The target is a DUF6984 family protein from Neisseria, or possibly one domain of it. The site is a patch of beta strands, with hydrophobic and charged side chains side by side and loops around the edge. The binder is a 120-residue nanobody, numbered sequentially along its chain rather than by an antibody scheme. Every structure and outcome here is computed, and none has been measured.

Target sequence: MAHPRPLDEREQRLLAILTARIFPPYRHSNFRHCGLVLPLDDGGMGSLRFVCPDAAAEETGGILPVAEYQADDSDGIPVLATLYALSDGSLYEIGIWKADFQAVRDFPP

Starting nanobody: QVQLVESGGGLVQPGGSLRLSCAASGFTFSNYIMSWVRQAPGEGFEWVSSISLRGITFDGDSAKGRFTTSRDDAKNTLYLQMSNLQPEDTGVYYCATVVVDRSRGTYDSWGQGTQVTVSS

A model of the two together, with the target as the first chain:
Amino acid sequence: MAHPRPLDEREQRLLAILTARIFPPYRHSNFRHCGLVLPLDDGGMGSLRFVCPDAAAEETGGILPVAEYQADDSDGIPVLATLYALSDGSLYEIGIWKADFQAVRDFPP
Amino acid sequence: QVQLVESGGGLVQPGGSLRLSCAASGFTFSNYIMSWVRQAPGEGFEWVSSISLRGITFDGDSAKGRFTTSRDDAKNTLYLQMSNLQPEDTGVYYCATVVVDRSRGTYDSWGQGTQVTVSS
């Protein structure tokens, strides 16, 4: 099981792209995070769960998709990144989906 | 509960067209990536196409240039317009929700499917 770590430089660039693409209903929301992520076991697609070290047990209710970004993987298969937030404005997850469900080779910025 | 109901399948001749529909209920349709997936007799599932929350479409090799995926969020309906159908397109067509969640990044919910048969 992986342990929480800071976002790396590529992940920071991906998050910046996603925050620039926040859907209109949420553009005035104050989304926040603690700079730490936990890589998810999603077959190597690269999804990340945001974590805060002092937070209470994770809440799963009210998870909302708030942004998306599309690019092609190096093998030409589309990849979609989706930013999820909780209703209180906490960032929850960057979900990464490759259309054939295979591991991502060299996706985002 | 989540329901996905496909319709619009049938028997067509090669070169023909069909429009498939998928009526969704029991969830906020506009918050989900949606996919069309098909299964030919005796084969595994093949991804046909997907559509993002903002309406951007992603087509598999079998769909490129022939099939158009769309969504109408006001009607909670996903569509697949198929043209120039060939016998190789025969199979059961399913609509499915895509959830990047805790389990494996696989399809979360499926409909019952609608049969498409292309033969003379």

In the starting model, CDR1 and CDR2 cover the target's Pro65, Glu68, Leu80 and Trp97, while CDR3 reaches its Trp97 and Phe101. Each trial makes one substitution in the reference, meaning the best design so far.

R102L replaces a CDR3 arginine that only grazes the target's Arg49, Ile63, Tyr92 and Glu93. The variant performs worse than the reference in the prediction, and no reliable binding position emerges. Losing a positive charge near Glu93 may matter, though such faint contacts are thin evidence.

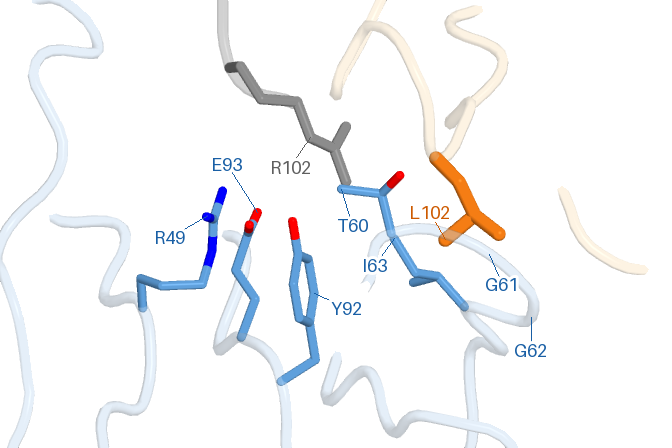
R102L overlaid on the reference pose near Arg49, Ile63, Tyr92 and Glu93, with the old side chain gray, the new one orange and target residues blue. Only one of the repeated predictions is pictured each time, with dashes for its possible hydrogen bonds; the description keeps to bonds found in a majority of the models.

G105I adds a branched side chain to CDR3, where glycine just brushes the target's Phe101. This binder is expected to bind less tightly than the reference. Its placement becomes uncertain, perhaps because the loop needs glycine's flexibility or small size.

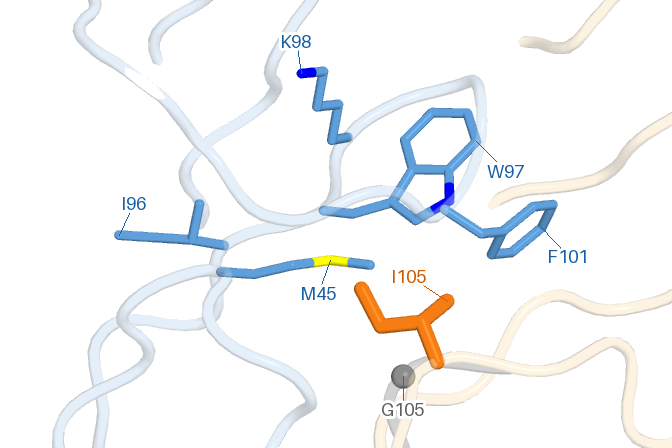
G105I beside the target's Met45, Trp97 and Phe101.

V100Y changes a CDR3 valine in slight contact with the target's Tyr84 and Glu93. For predicted binding, it is detrimental. The complex has no dependable arrangement, so there are no new contacts to explain the loss.

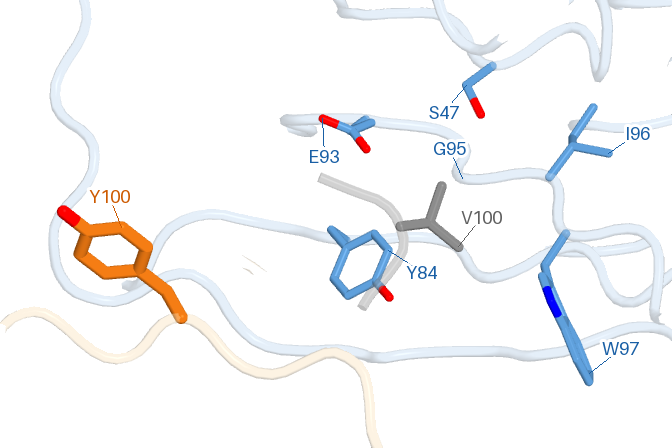
V100Y overlaid on the reference pose near the target's Tyr84, Glu93 and Trp97.

L53K alters a CDR2 leucine that rests against the target's Pro65 and makes a backbone hydrogen bond to its Glu68. Compared with the reference, it shows a loss of computed affinity. The binder finds no clear position. Lysine might seem a natural partner for Glu68, but the proline surface probably prefers a nonpolar neighbor.

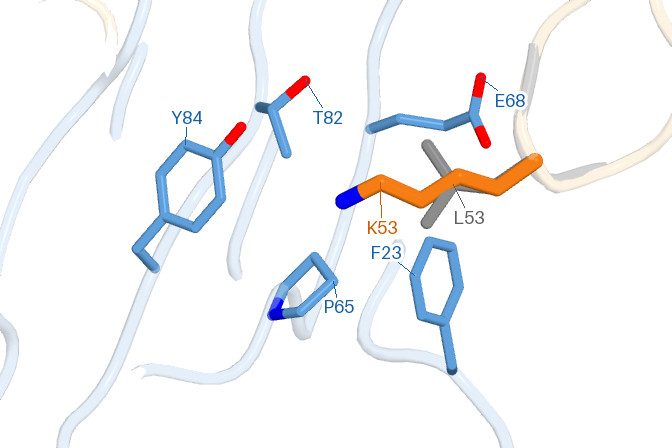
L53K overlaid on the reference pose near the target's Phe23, Pro65 and Glu68.

V100P puts proline in place of the valine at the fringe of the target's Tyr84 and Glu93. The computed outcome is negative for binding. The docking is again unresolved, and proline may restrict the loop's backbone unhelpfully.

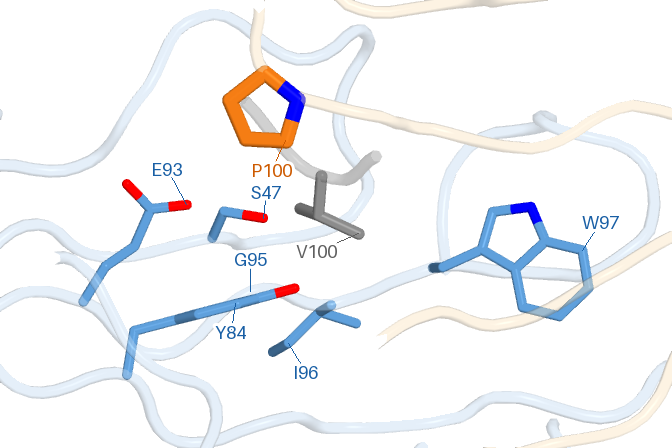
V100P overlaid on the reference pose near the target's Tyr84, Glu93 and Trp97.

S52Y enlarges a CDR2 serine that hydrogen-bonds to the target's Glu68 and touches its Leu80. The variant is dropped, with weaker predicted binding. No trustworthy complex results. Tyrosine keeps a hydroxyl but holds it much farther out, probably spoiling a snug polar contact.

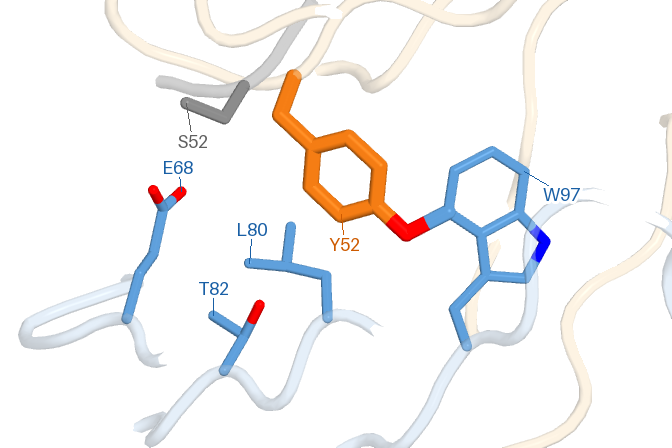
S52Y among the target's Glu68, Leu80, Thr82 and Trp97.

V100A trims the valine that skims the target's Tyr84 and Glu93. In the model, it fares worse than the reference and leaves the binder's position in doubt. Larger, smaller and more rigid replacements have all lost in this background, which valine's sparse contacts do not explain.

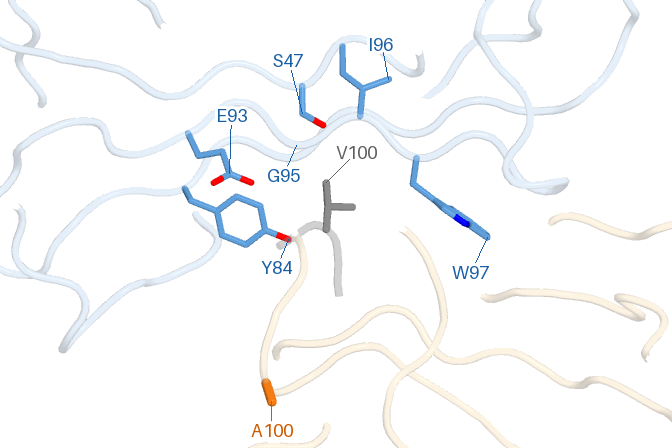
V100A overlaid on the reference pose near the target's Tyr84, Glu93 and Trp97.

L53V shortens the leucine that lies on the target's Pro65 and bonds through its backbone to Glu68. The binder is predicted to bind far more tightly, and it becomes the reference. Valine keeps the Pro65 contact but loses the hydrogen bond as the nanobody shifts. Binder Asn31 gains a hydrogen bond to the backbone of target Ile63, binder Tyr32 meets target Tyr84, and binder Val100 meets Ile63, while binder Phe58 leaves target Pro78. A shorter side chain that is still nonpolar seems to let the other loops settle closer.

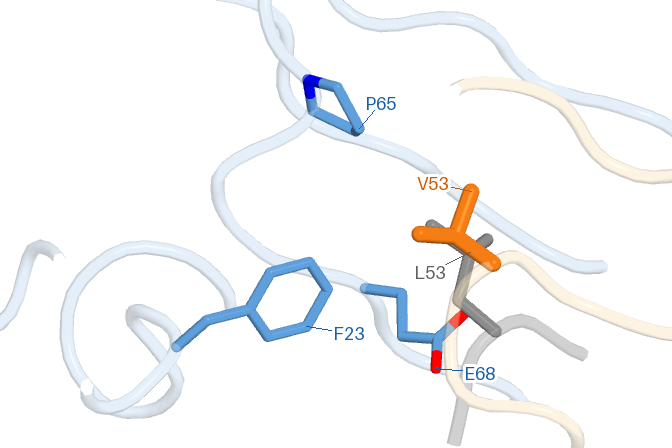
L53V beside the target's Phe23, Pro65 and Glu68.

F58L swaps out a CDR2 ring that now lies against the target's Gln70 and Leu80. For modelled binding, the substitution is beneficial, and it joins L53V in the reference. Leucine retains only the Gln70 contact, but binder Asn31 gains a backbone hydrogen bond to target Tyr84. Less bulk here may improve the seating of CDR1.

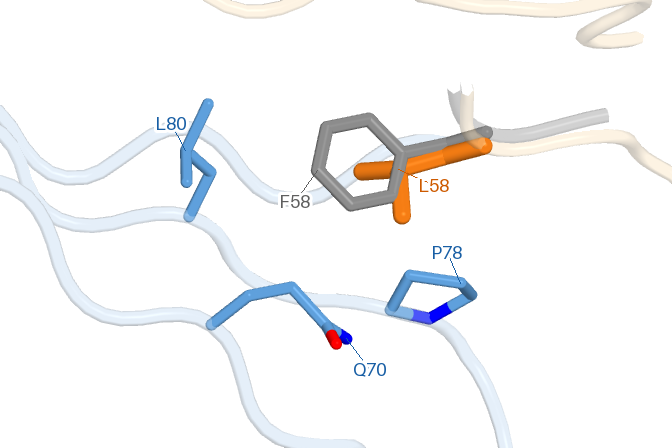
F58L beside the target's Gln70, Pro78 and Leu80.

V98I lengthens a CDR3 valine that touches the target's Trp97. Relative to the reference, predicted affinity falls. Isoleucine still meets Trp97, and binder Arg102 gains a hydrogen bond to the backbone of target Gly61, but the bond between binder Asn31 and target Tyr84 disappears. Even one extra carbon may nudge the loops out of place.

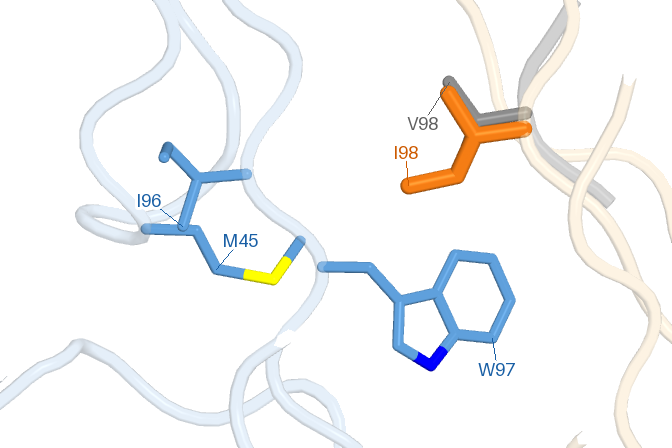
V98I beside the target's Met45, Ile96 and Trp97.

Y32W expands the CDR1 ring that leans on the target's Tyr84. The computed result is strongly negative for binding. Tryptophan reaches both Tyr84 and Ile63 on the target, and other contacts are reshuffled, but binder Asn31 loses its bond to Tyr84. The larger ring probably gains surface at the expense of its neighbor's geometry.

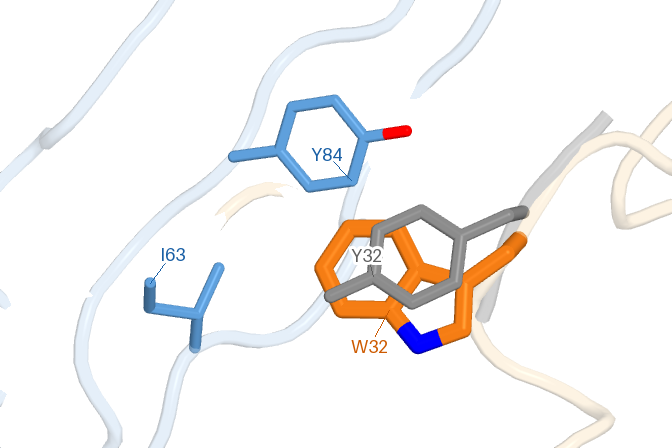
Y32W beside the target's Ile63 and Tyr84.

N31G removes a CDR1 side chain from a residue that touches the target's Pro65, hydrogen-bonds to its Ile63 backbone and makes a backbone bond to its Tyr84. This variant is set aside, with much weaker predicted binding. Only the Tyr84 bond survives, and binder Tyr32 loses contact with that residue. The asparagine side chain appears to anchor the loop.

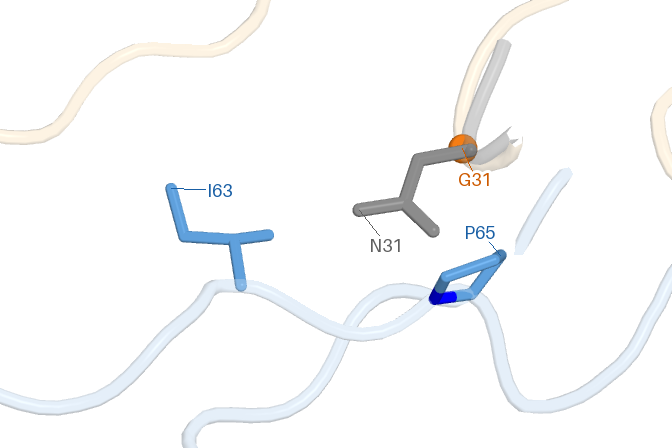
N31G beside the target's Ile63 and Pro65.

R102P replaces an arginine that by now stretches along the target's Glu59, Ile63, Leu86 and Tyr92. Against the target, the variant is predicted to perform worse than the reference. Proline keeps Ile63 and Tyr92 but loses the others, plausibly for lack of reach.

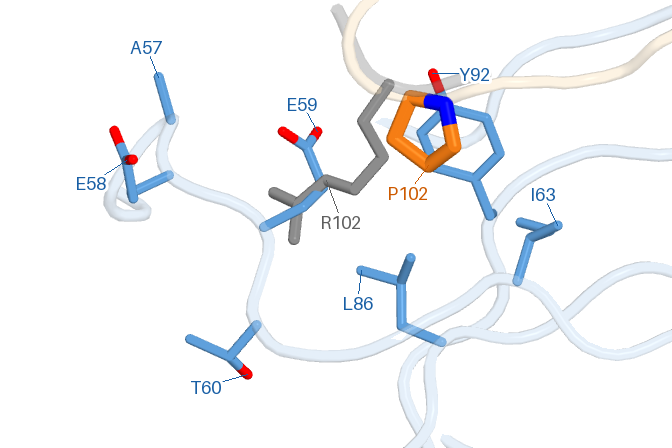
R102P near the target's Glu59, Ile63, Leu86 and Tyr92.

S50N enlarges a CDR2 serine that makes only glancing contact with the target's Trp97. The binder is expected to bind much less tightly than the reference. Asparagine presses more fully on Trp97, but the nanobody moves. Binder Asn31 loses its bonds to target Ile63 and Tyr84, and binder Tyr32 leaves Tyr84. Added bulk here seems to lever CDR1 away.

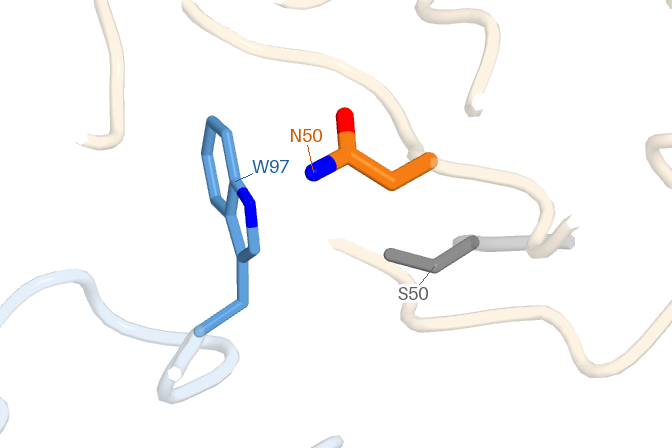
S50N beside the target's Trp97.

G105D puts a negative charge where glycine now just skirts the target's Arg49. The predicted effect on binding is unfavorable. Aspartate forms no salt bridge and stays only faintly in touch, while binder Arg102 loses target Tyr92 and binder Thr106 loses target Leu40. As with isoleucine, a side chain here may distort CDR3.

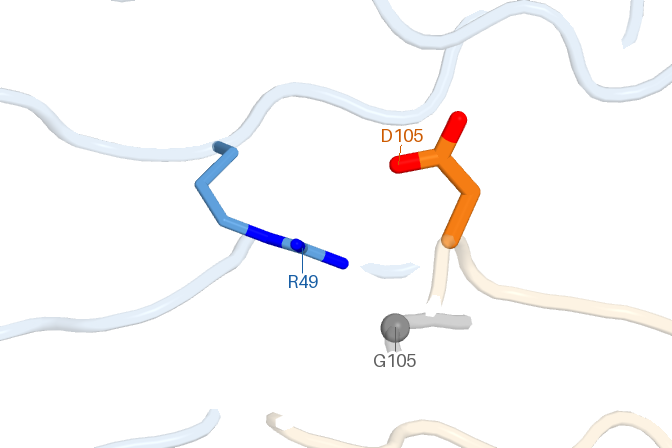
G105D near the target's Arg49.

R102N puts a short, neutral amide in place of the arginine spanning the target's Glu59, Ile63, Leu86 and Tyr92. Compared with the reference, it shows a large loss of computed affinity. Only the Glu59 contact remains, suggesting that polarity alone cannot replace arginine's length and charge.

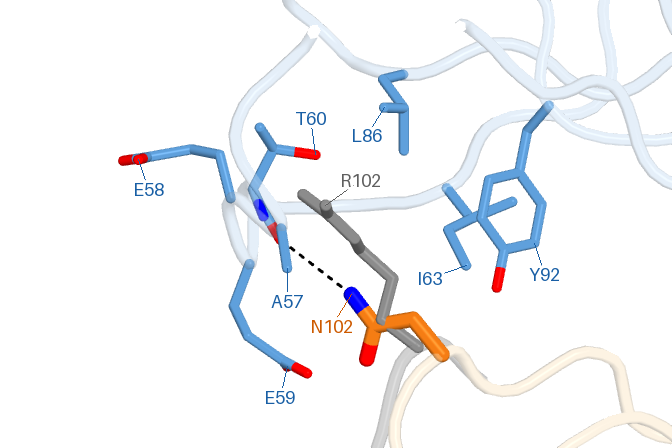
R102N near the target's Glu59, Ile63, Leu86 and Tyr92.

R102I sets a branched hydrocarbon against that same stretch of target, from Glu59 to Tyr92. The computed outcome is sharply negative. Isoleucine keeps Glu59, Ile63 and Leu86 and loses only Tyr92, so packing hardly explains the size of the drop. Every replacement tried here is shorter and uncharged, which points to reach, charge or both.

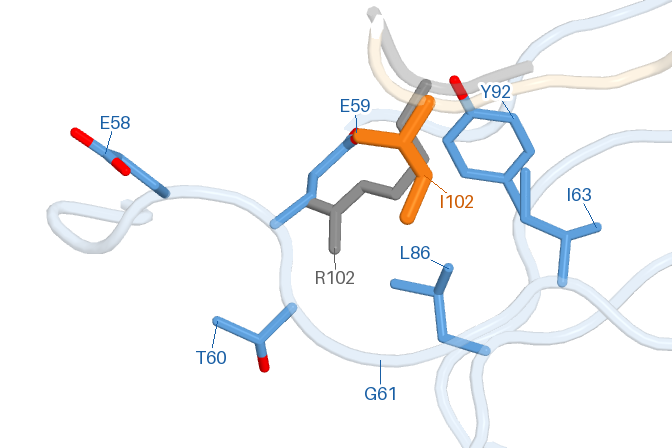
R102I near the target's Glu59, Ile63, Leu86 and Tyr92.

R54G strips away a CDR2 arginine lying against the target's Phe23 and Glu68. The variant is kept as the reference, with stronger predicted binding. Glycine makes a backbone hydrogen bond to Glu68, and the nanobody shifts. Binder Ser52 meets target Leu80 and binder Ile56 meets target Glu68 and Gln70, although binder Tyr32, Val37 and Trp47 lose contacts. Letting the backbone approach Glu68 seems to be worth more than a nearby positive charge.

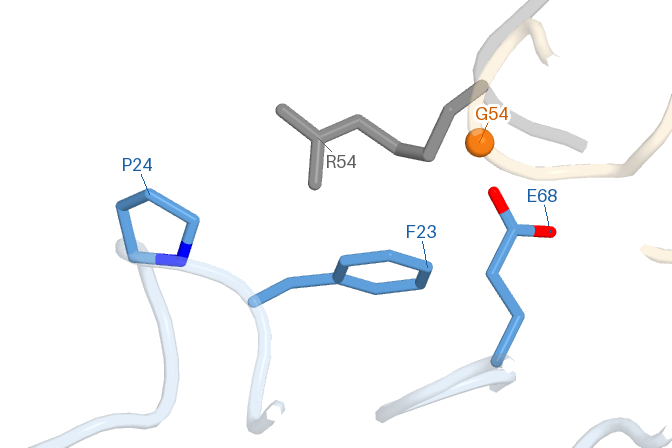
R54G beside the target's Phe23, Pro24 and Glu68.

V100F replaces a valine that now rests on the target's Gly95 and Trp97. The variant performs better than the reference in the prediction and is carried forward. Phenylalanine itself holds no lasting contact with the target. Instead, binder Val98 moves from target Trp97 to Phe101, and binder Arg102 touches target Asp42 and forms a salt bridge with Glu93. The benefit is probably indirect, through a reshaped CDR3. Since the similar tyrosine lost in the starting design, it may depend on the intervening substitutions or on the absence of a hydroxyl.

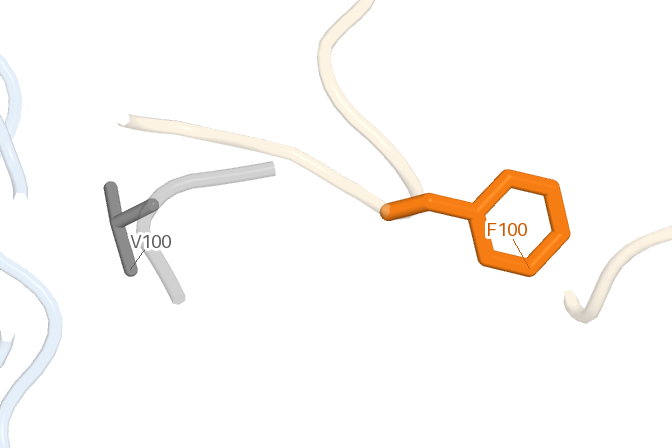
V100F with the earlier binder overlaid on the variant's pose, and no target residue near enough to draw.

The best design overall carries L53V/R54G/F58L/V100F. It is predicted to bind far better than the start, and its interface is modelled with confidence.

Final nanobody: QVQLVESGGGLVQPGGSLRLSCAASGFTFSNYIMSWVRQAPGEGFEWVSSISVGGITLDGDSAKGRFTTSRDDAKNTLYLQMSNLQPEDTGVYYCATVVFDRSRGTYDSWGQGTQVTVSS

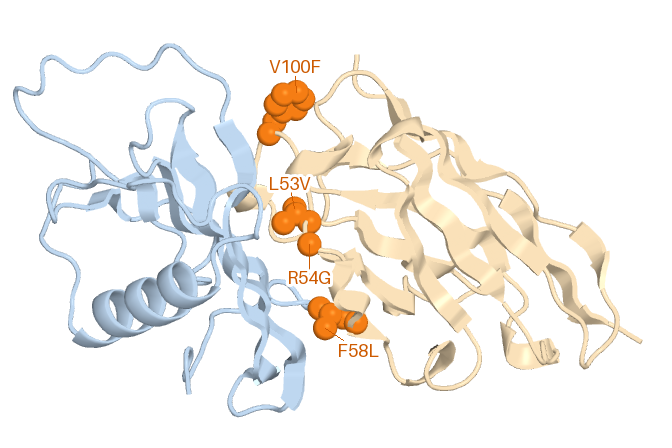
The whole final complex, with the target pale blue, the binder pale orange and side chains that differ from the start as orange spheres.

For this target, the predictions favor a compact CDR2. Binder Ser52 and the Gly54 backbone hydrogen-bond to target Glu68. Nonpolar Val53 covers the target's Phe23 and Pro65, and Leu58 covers its Gln70, Pro78 and Leu80. Binder Ile33 and a small Ser50 meet target Trp97. In CDR1, the predictions favor asparagine at 31, bonded to the target's Ile63 and Tyr84, with tyrosine rather than tryptophan beside it.

In CDR3, they favor valine at 98, which shares target Phe101 with binder Tyr107, along with glycine at 105 and, in the final background, phenylalanine at 100. Position 102 does best with a long, positive arginine, which ends up bonded to the target's Ser47 and Glu93. The substitutions to avoid are extra bulk at binder positions 32, 50, 52 and 98, loss of Asn31 or Arg102, and charges added at 53 or 105 merely because an opposite charge lies nearby.